Substitutions in a minibinder against a Vibrio TfoX/Sxy family protein

The target is a TfoX/Sxy family DNA transformation protein from Vibrio, or possibly one domain of it. Its site is a patch of aromatic and aliphatic side chains on strands and loops, bordered by lysines and arginines. All structures and binding outcomes described here are computed predictions rather than measurements.

Target sequence: MNIKDTQLFFSNLGTITIKSMFGTFGIFCDGVIFALHYKNRIYFRSSPDFGAEPISKNRYCYRKRGHLVKTNYFISEYERDEKRLLEHAERSINAAKRQREYADKAPIERLKDLPNISVSTERMLLSINIESVHQLANRGSVNSYKKLKDRFPKISKELVLHLEGAIQNCHWAVIPKDRRDFLNSMITRSD

Starting design, a helical minibinder of 65 residues: NEKEEEKERALQKIFEFFLDLMGSNKSKEELKREFERKIGSFKNIDESVKEMVEIMLDEFMEEVQ

Computed backbone of the complex, before any changes:
């Protein structure tokens, strides 16, 4: 099935978009990828929800410069049955949407699972009664740092950036310079 | 071999991450920040995985022009 026919074939399942990527065409439904198109074949995104493990011979493998990625995309066993192929696509789309919803809604459960936060930093935060991601975010980076400094005088001021990045869910190095300078000025103030 | 399977799973997850980002309507700068955050969360990246990630990143950035 060529790429143009592929877009039309899935069009009743939602808003279908196609983007070139990694030597394939990604097939998206409502902004969620569910399949790859490669050499006139369609490789569907697999899910644990399907129960049965896919046949490894049907896997799409991305190869570049001697490296290999075994993807989670497989030829459907229903490739010659249009009705069952559409049902497979619908299952793949629904599973991909559920996976995105879980990823978007799943809280980080422990402080050490946040960016920039080690087990050691988690233990220090626990000692000042900051036990959850929600509590850390509510306290804020500056106030948390000041309480930590009172208890642990040897901590470096760079820890305030680690806490801010953890709250923002990013690596501390991507915090804008003006924001970093502001945070550093706040932790040096007695007030 | 558990070490080899771990590398394969890491590459599979990173490949999926790039594909998911292509479906987002985020700006090139937002995409770059999310990529850097994702890669920074890997604490024990094997050198062969890192090389493949760099290849995939180069191709991704060409596609989002």
């Amino acid at each position: 099935m060529n790429i143009k026919d592929t877009q039309l074939f899935f069009s009743n399942l939602g808003t279908i978009t196609i983007k070139s990527m990694f030597g394939t065409f990604g097939i998206f439904c409502d902004g969620v990828i569910f399949a790859l198109h490669y050499k006139n074949r369609i490789y569907f995104r697999s899910s644990p929800d399907f129960g049965a493990e896919p046949i490894s011979k049907n896997r799409y493998c991305y190869r570049k410069r001697g490296h290999l990625v075994k993807t989670n995309y497989f030829i459907s066993e229903y490739e010659r049955d249009e009705k069952r192929l559409l049902e497979h696509a619908e299952r793949s789309i629904n599973a991909a949407k559920r996976q995105r919803e879980y990823a978007d809604k799943a809280p980080i459960e422990r402080l050490k699972d946040l960016p920039n936060i080690s087990v050691s930093t988690e233990r220090m935060l626990l000692s000042i009664n900051i036990e959850s991601v929600h509590q850390l975010a509510n306290r804020g980076s500056v106030n948390s740092y000041k309480k930590l400094k009172d208890r642990f005088p040897k901590i470096s001021k760079e820890l305030v950036l680690h806490l801010e990045g953890a709250i923002q869910n990013c690596h501390w190095a991507v915090i804008p310079k003006d924001r970093r300078d502001f945070l550093n000025s706040m932790i040096t103030r007695s007030d | 071999n558990e070490k080899e399977e771990e590398k394969e799973r890491a590459l599979q997850k990173i490949f999926e991450f790039f594909l998911d980002l292509m479906g987002s309507n985020k700006s090139k700068e937002e995409l770059k920040r999310e990529f850097e955050r994702k890669i920074g969360s890997f604490k024990n990246i094997d050198e062969s995985v890192k090389e493949m990630v760099e290849i995939m990143l180069d191709e991704f950035m060409e596609e989002v022009q």

Round 1 changes binder aspartate 20 to glutamate and glutamate 59 to aspartate. With these substitutions, the target is predicted to find the binder an essentially unchanged partner. Glu20 keeps the salt bridge to target Arg45, while Asp59 still meets target Phe22 and Tyr62 and adds a salt bridge to Lys64. Conserving both charges may explain the tolerance. The starting design is retained.

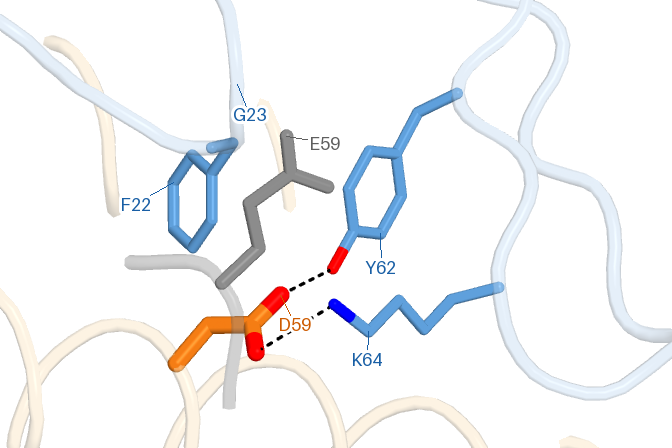
Glutamate 59 to aspartate, with the old side chain gray, the new one orange and target Phe22, Tyr62 and Lys64 blue. In every panel, a dashed line is a polar contact in that particular model; only those that persist from model to model count as bonds in the text.

Round 2 concerns glutamine 12 to leucine and glutamate 59 to lysine: predicted binding goes down. Leucine cannot make glutamine's hydrogen bond to the backbone of target Lys70. Lys59 loses the hydrogen bond to target Tyr62 and brings a positive charge near Lys64. Either could be responsible, and neither is kept.

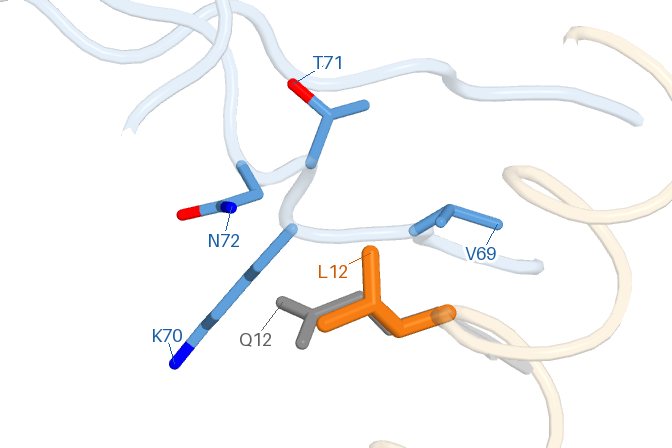
Glutamine 12 to leucine, with target Lys70, Thr71 and Asn72.

Round 3, lysine 13 to glutamate and glutamate 16 to aspartate, is worth a look because it improves predicted binding. Position 13 has no stable target contact in either form, and the shorter Asp16 gives up a salt bridge to target Arg45 and a hydrogen bond to Tyr73. These contacts do not explain the gain, although binder Phe15 now reaches target Tyr73, which may help. This becomes the best design so far.

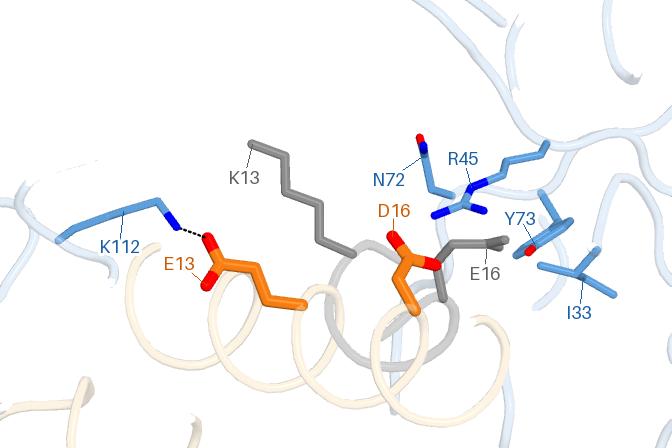
Glutamate 16 to aspartate and lysine 13 to glutamate, with target Arg45, Asn72 and Tyr73.

If glutamate 51 to serine and methionine 56 to valine are introduced, as in round 4, the target is expected to find a far looser partner. Ser51 loses the hydrogen bond to target His67, and Val56 lies against His67 instead of Phe22 and Val69 as the binder shifts. The shorter side chains probably cannot span the same gaps. Both are discarded.

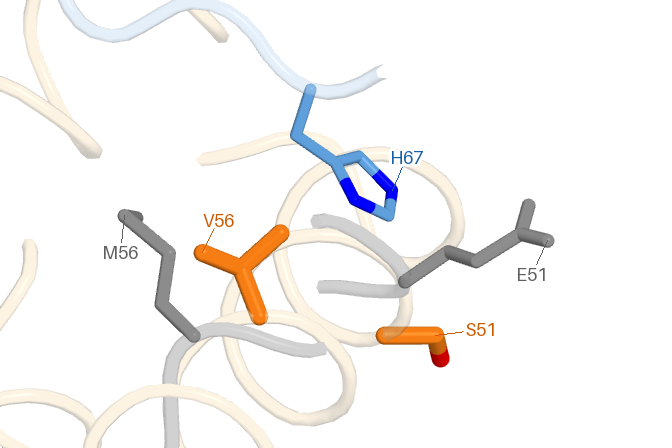
Methionine 56 to valine and glutamate 51 to serine, with target His67.

Round 5 concerns aspartate 20 to glutamate and isoleucine 55 to arginine: modelled binding falls sharply. Glu20 pairs with target Arg100 as well as Arg45. Ile55 rests against target Lys64 and Arg65, whereas Arg55 sets like charge beside Arg65, and the binder moves. Repulsion is a plausible cause, and the pair is dropped.

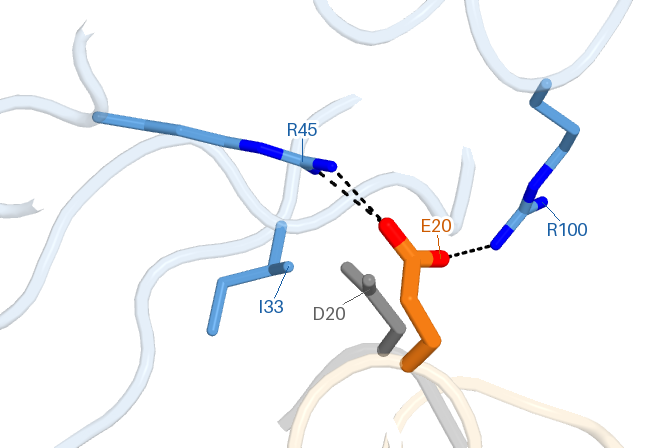
Aspartate 20 to glutamate, with target Arg45 and Arg100.

Round 6, glycine 23 to leucine and methionine 52 to serine, merits attention because it impairs predicted binding. In a shifted pose, Leu23 trades a backbone hydrogen bond to target Arg100 for packing against Thr17, Phe28 and Gly31. Ser52 only grazes target His67, where methionine covers Tyr62, His67 and Val69, so lost hydrophobic burial may contribute. Neither is kept.

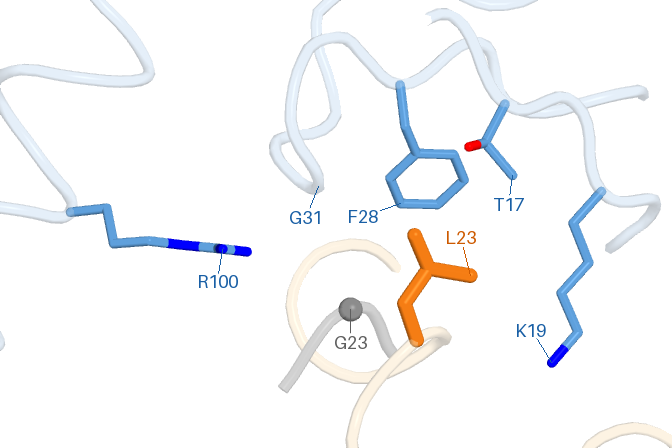
Glycine 23 to leucine, with target Thr17, Phe28, Gly31 and Arg100.

With leucine 11 to valine and lysine 38 to histidine in round 7, the target is predicted to find a looser partner. Val11 still touches target Val69, and position 38 makes no lasting contact. The binder shifts, however, and its Phe15 leaves target Leu36 and Tyr73, suggesting an indirect cost. The pair is set aside.

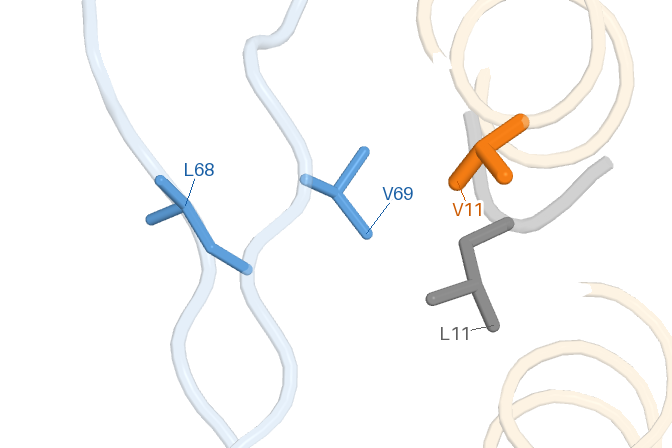
Leucine 11 to valine, with target Leu68 and Val69.

Round 8 concerns lysine 43 to arginine and methionine 56 to leucine: computed binding goes down. Loop position 43 has little or no target contact. Leu56 keeps target Phe22 but exchanges Val69 for Tyr62, and the pose changes. A branched side chain may fit less well than flexible methionine. Neither is retained.

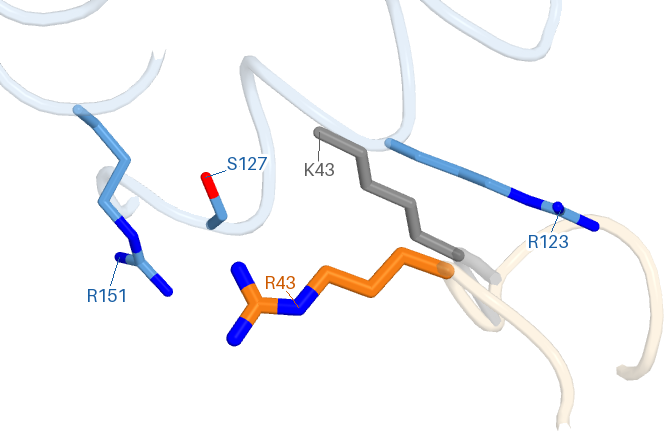
Lysine 43 to arginine, with target Arg123, Ser127 and Arg151.

Round 9, leucine 11 to isoleucine and serine 41 to leucine, is of interest because it greatly impairs predicted binding. Ile11 stays on target Val69, and Leu41, in the second helix, reaches target Pro115. These contacts do not account for so large a loss, though binder Phe15 again parts from target Leu36 and Tyr73. Both are dropped.

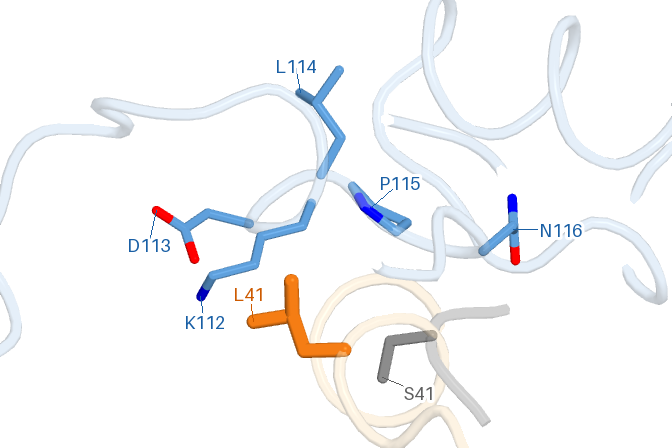
Serine 41 to leucine, with target Leu114, Pro115 and Asn116.

If glutamine 12 to leucine and phenylalanine 18 to methionine are introduced, as in round 10, a looser partnership is expected. Met18 preserves the contact with target Phe22. Leu12 lies against target Thr71 and Asn72 but again lacks the hydrogen bond to Lys70, a likely contributor. The round 3 design remains the best so far.

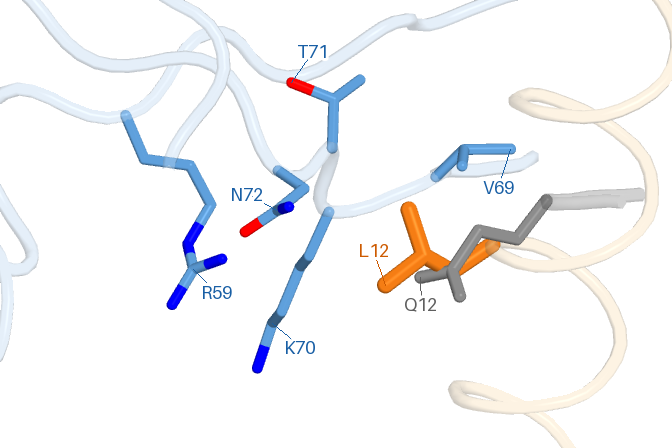
Glutamine 12 to leucine, with target Val69, Lys70, Thr71 and Asn72.

Round 11 concerns methionine 22 to arginine and serine 24 to arginine: predicted binding goes up. The long Arg22 side chain preserves packing against target Lys19, Met21 and Phe28 and adds a hydrogen bond to the Ser20 backbone. Where Ser24 only brushes target Arg100, Arg24 lies against it and forms a salt bridge with Asp104. Together these gains appear to outweigh the nearby positive charges of target Lys19 and Arg100. Both are carried forward.

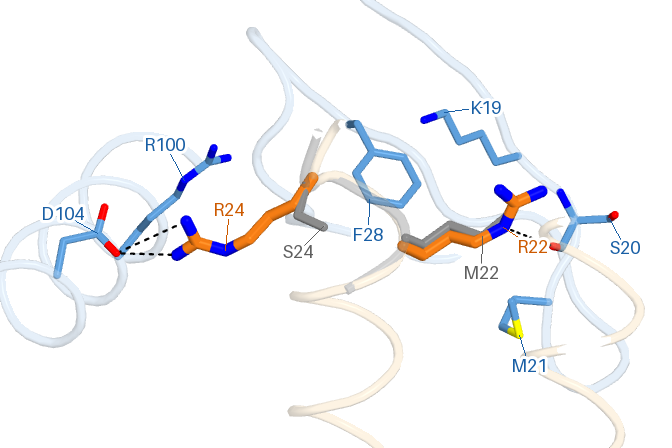
Methionine 22 to arginine and serine 24 to arginine, with target Lys19, Ser20, Arg100 and Asp104.

Round 12, glycine 40 to histidine and serine 48 to histidine, is worth a look because it hardly moves predicted binding. His40 gains only a faint contact with target Lys112, and His48, like serine, merely skims target His67. Both positions seem peripheral, and the best design so far stands.

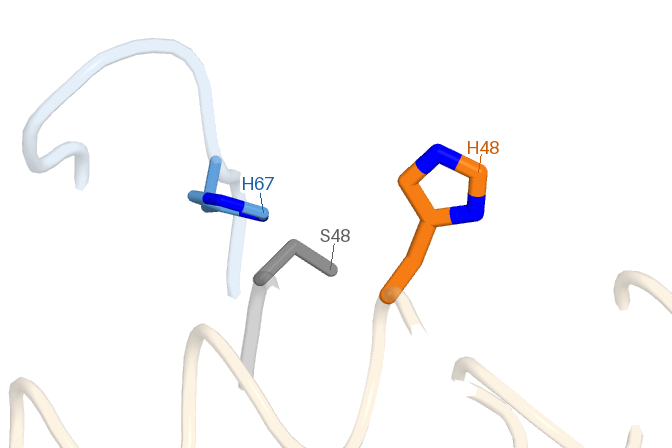
Serine 48 to histidine, with target His67.

With arginine 24 to tyrosine and phenylalanine 42 to asparagine in round 13, the target is predicted to find a much looser partner. The binder shifts, and Tyr24, unable to form the salt bridge to target Asp104, meets Asn116, His171 and Trp172 instead. Position 42 has no stable target contact, so any effect there may act through the binder's fold. Both are discarded.

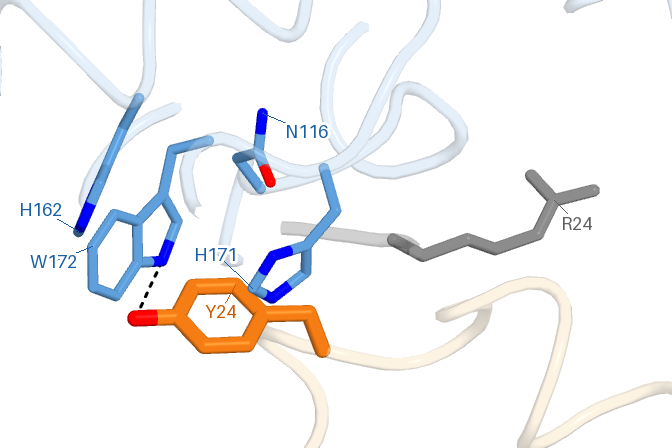
Arginine 24 to tyrosine, with target Asn116, His171 and Trp172.

Round 14 concerns glutamate 59 to aspartate and phenylalanine 60 to proline: modelled binding drops steeply. Asp59 loses polar links to target Tyr62 and Lys64, and Pro60 loses the packing against target Met21. Since Asp59 is tolerated in round 1, proline is the likelier cause, perhaps by distorting the third helix. Neither is kept.

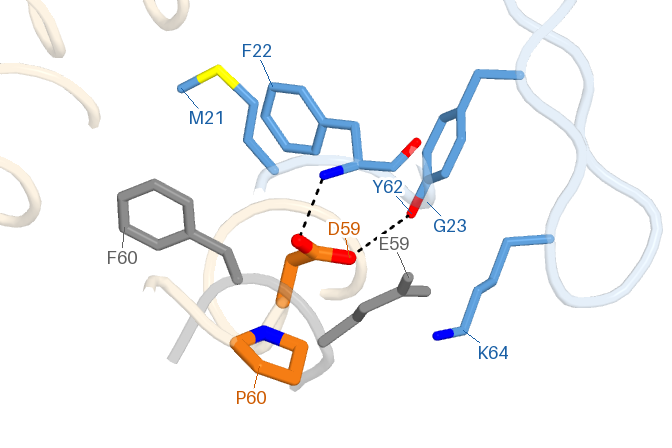
Glutamate 59 to aspartate and phenylalanine 60 to proline, with target Met21, Phe22, Tyr62 and Lys64.

Round 15, glutamine 12 to histidine and methionine 56 to leucine, merits attention because it severely impairs predicted binding. His12 touches target Thr71 and Asn72 without the hydrogen bond to Lys70, and Leu56 again exchanges target Val69 for Tyr62. The two costs may add up, and the pair is dropped.

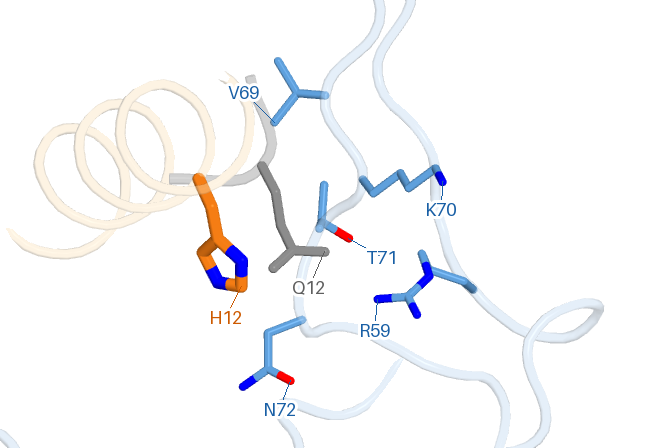
Glutamine 12 to histidine, with target Lys70, Thr71 and Asn72.

The best design overall comes from round 11 and is predicted to bind far better than the start. It carries lysine 13 to glutamate, glutamate 16 to aspartate, methionine 22 to arginine and serine 24 to arginine.

Final sequence: NEKEEEKERALQEIFDFFLDLRGRNKSKEELKREFERKIGSFKNIDESVKEMVEIMLDEFMEEVQ

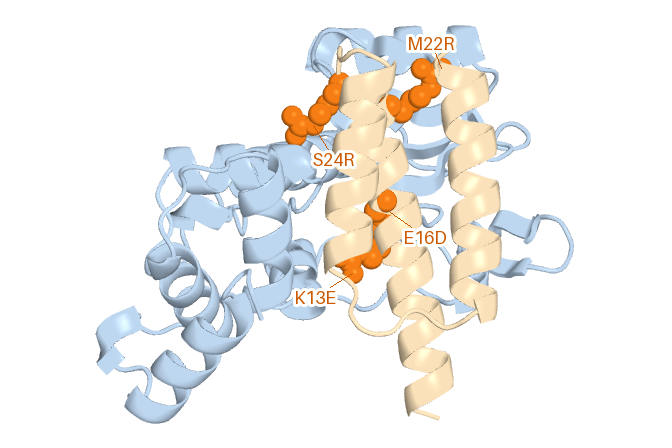
The final complex, with the target pale blue, the binder pale orange and the substituted side chains as orange spheres.

The predictions favor a hydrophobic binder face, with Leu11, Phe15, Phe18, Leu19, Met52, Met56 and Phe60 covering the patch around target Met21, Phe22, Leu36, Tyr62, Val69 and Tyr73. Binder Phe15 is never substituted, but loses its contact with target Tyr73 in most of the poorer variants. Around this core, the favored binder residues are glutamine at 12 for the target's Lys70 backbone, acids at 20, 51 and 59 for its Arg45, His67 and Lys64, and arginines at 22 and 24 for its Ser20 and Asp104. Binder Glu13 and Asp16 are favored together. Because substitutions come in pairs, individual assignments remain inferences, but the predictions argue against replacing Gln12, shortening or branching the methionines at 52 and 56, placing positive charge at 55 or 59, and putting proline in the third helix.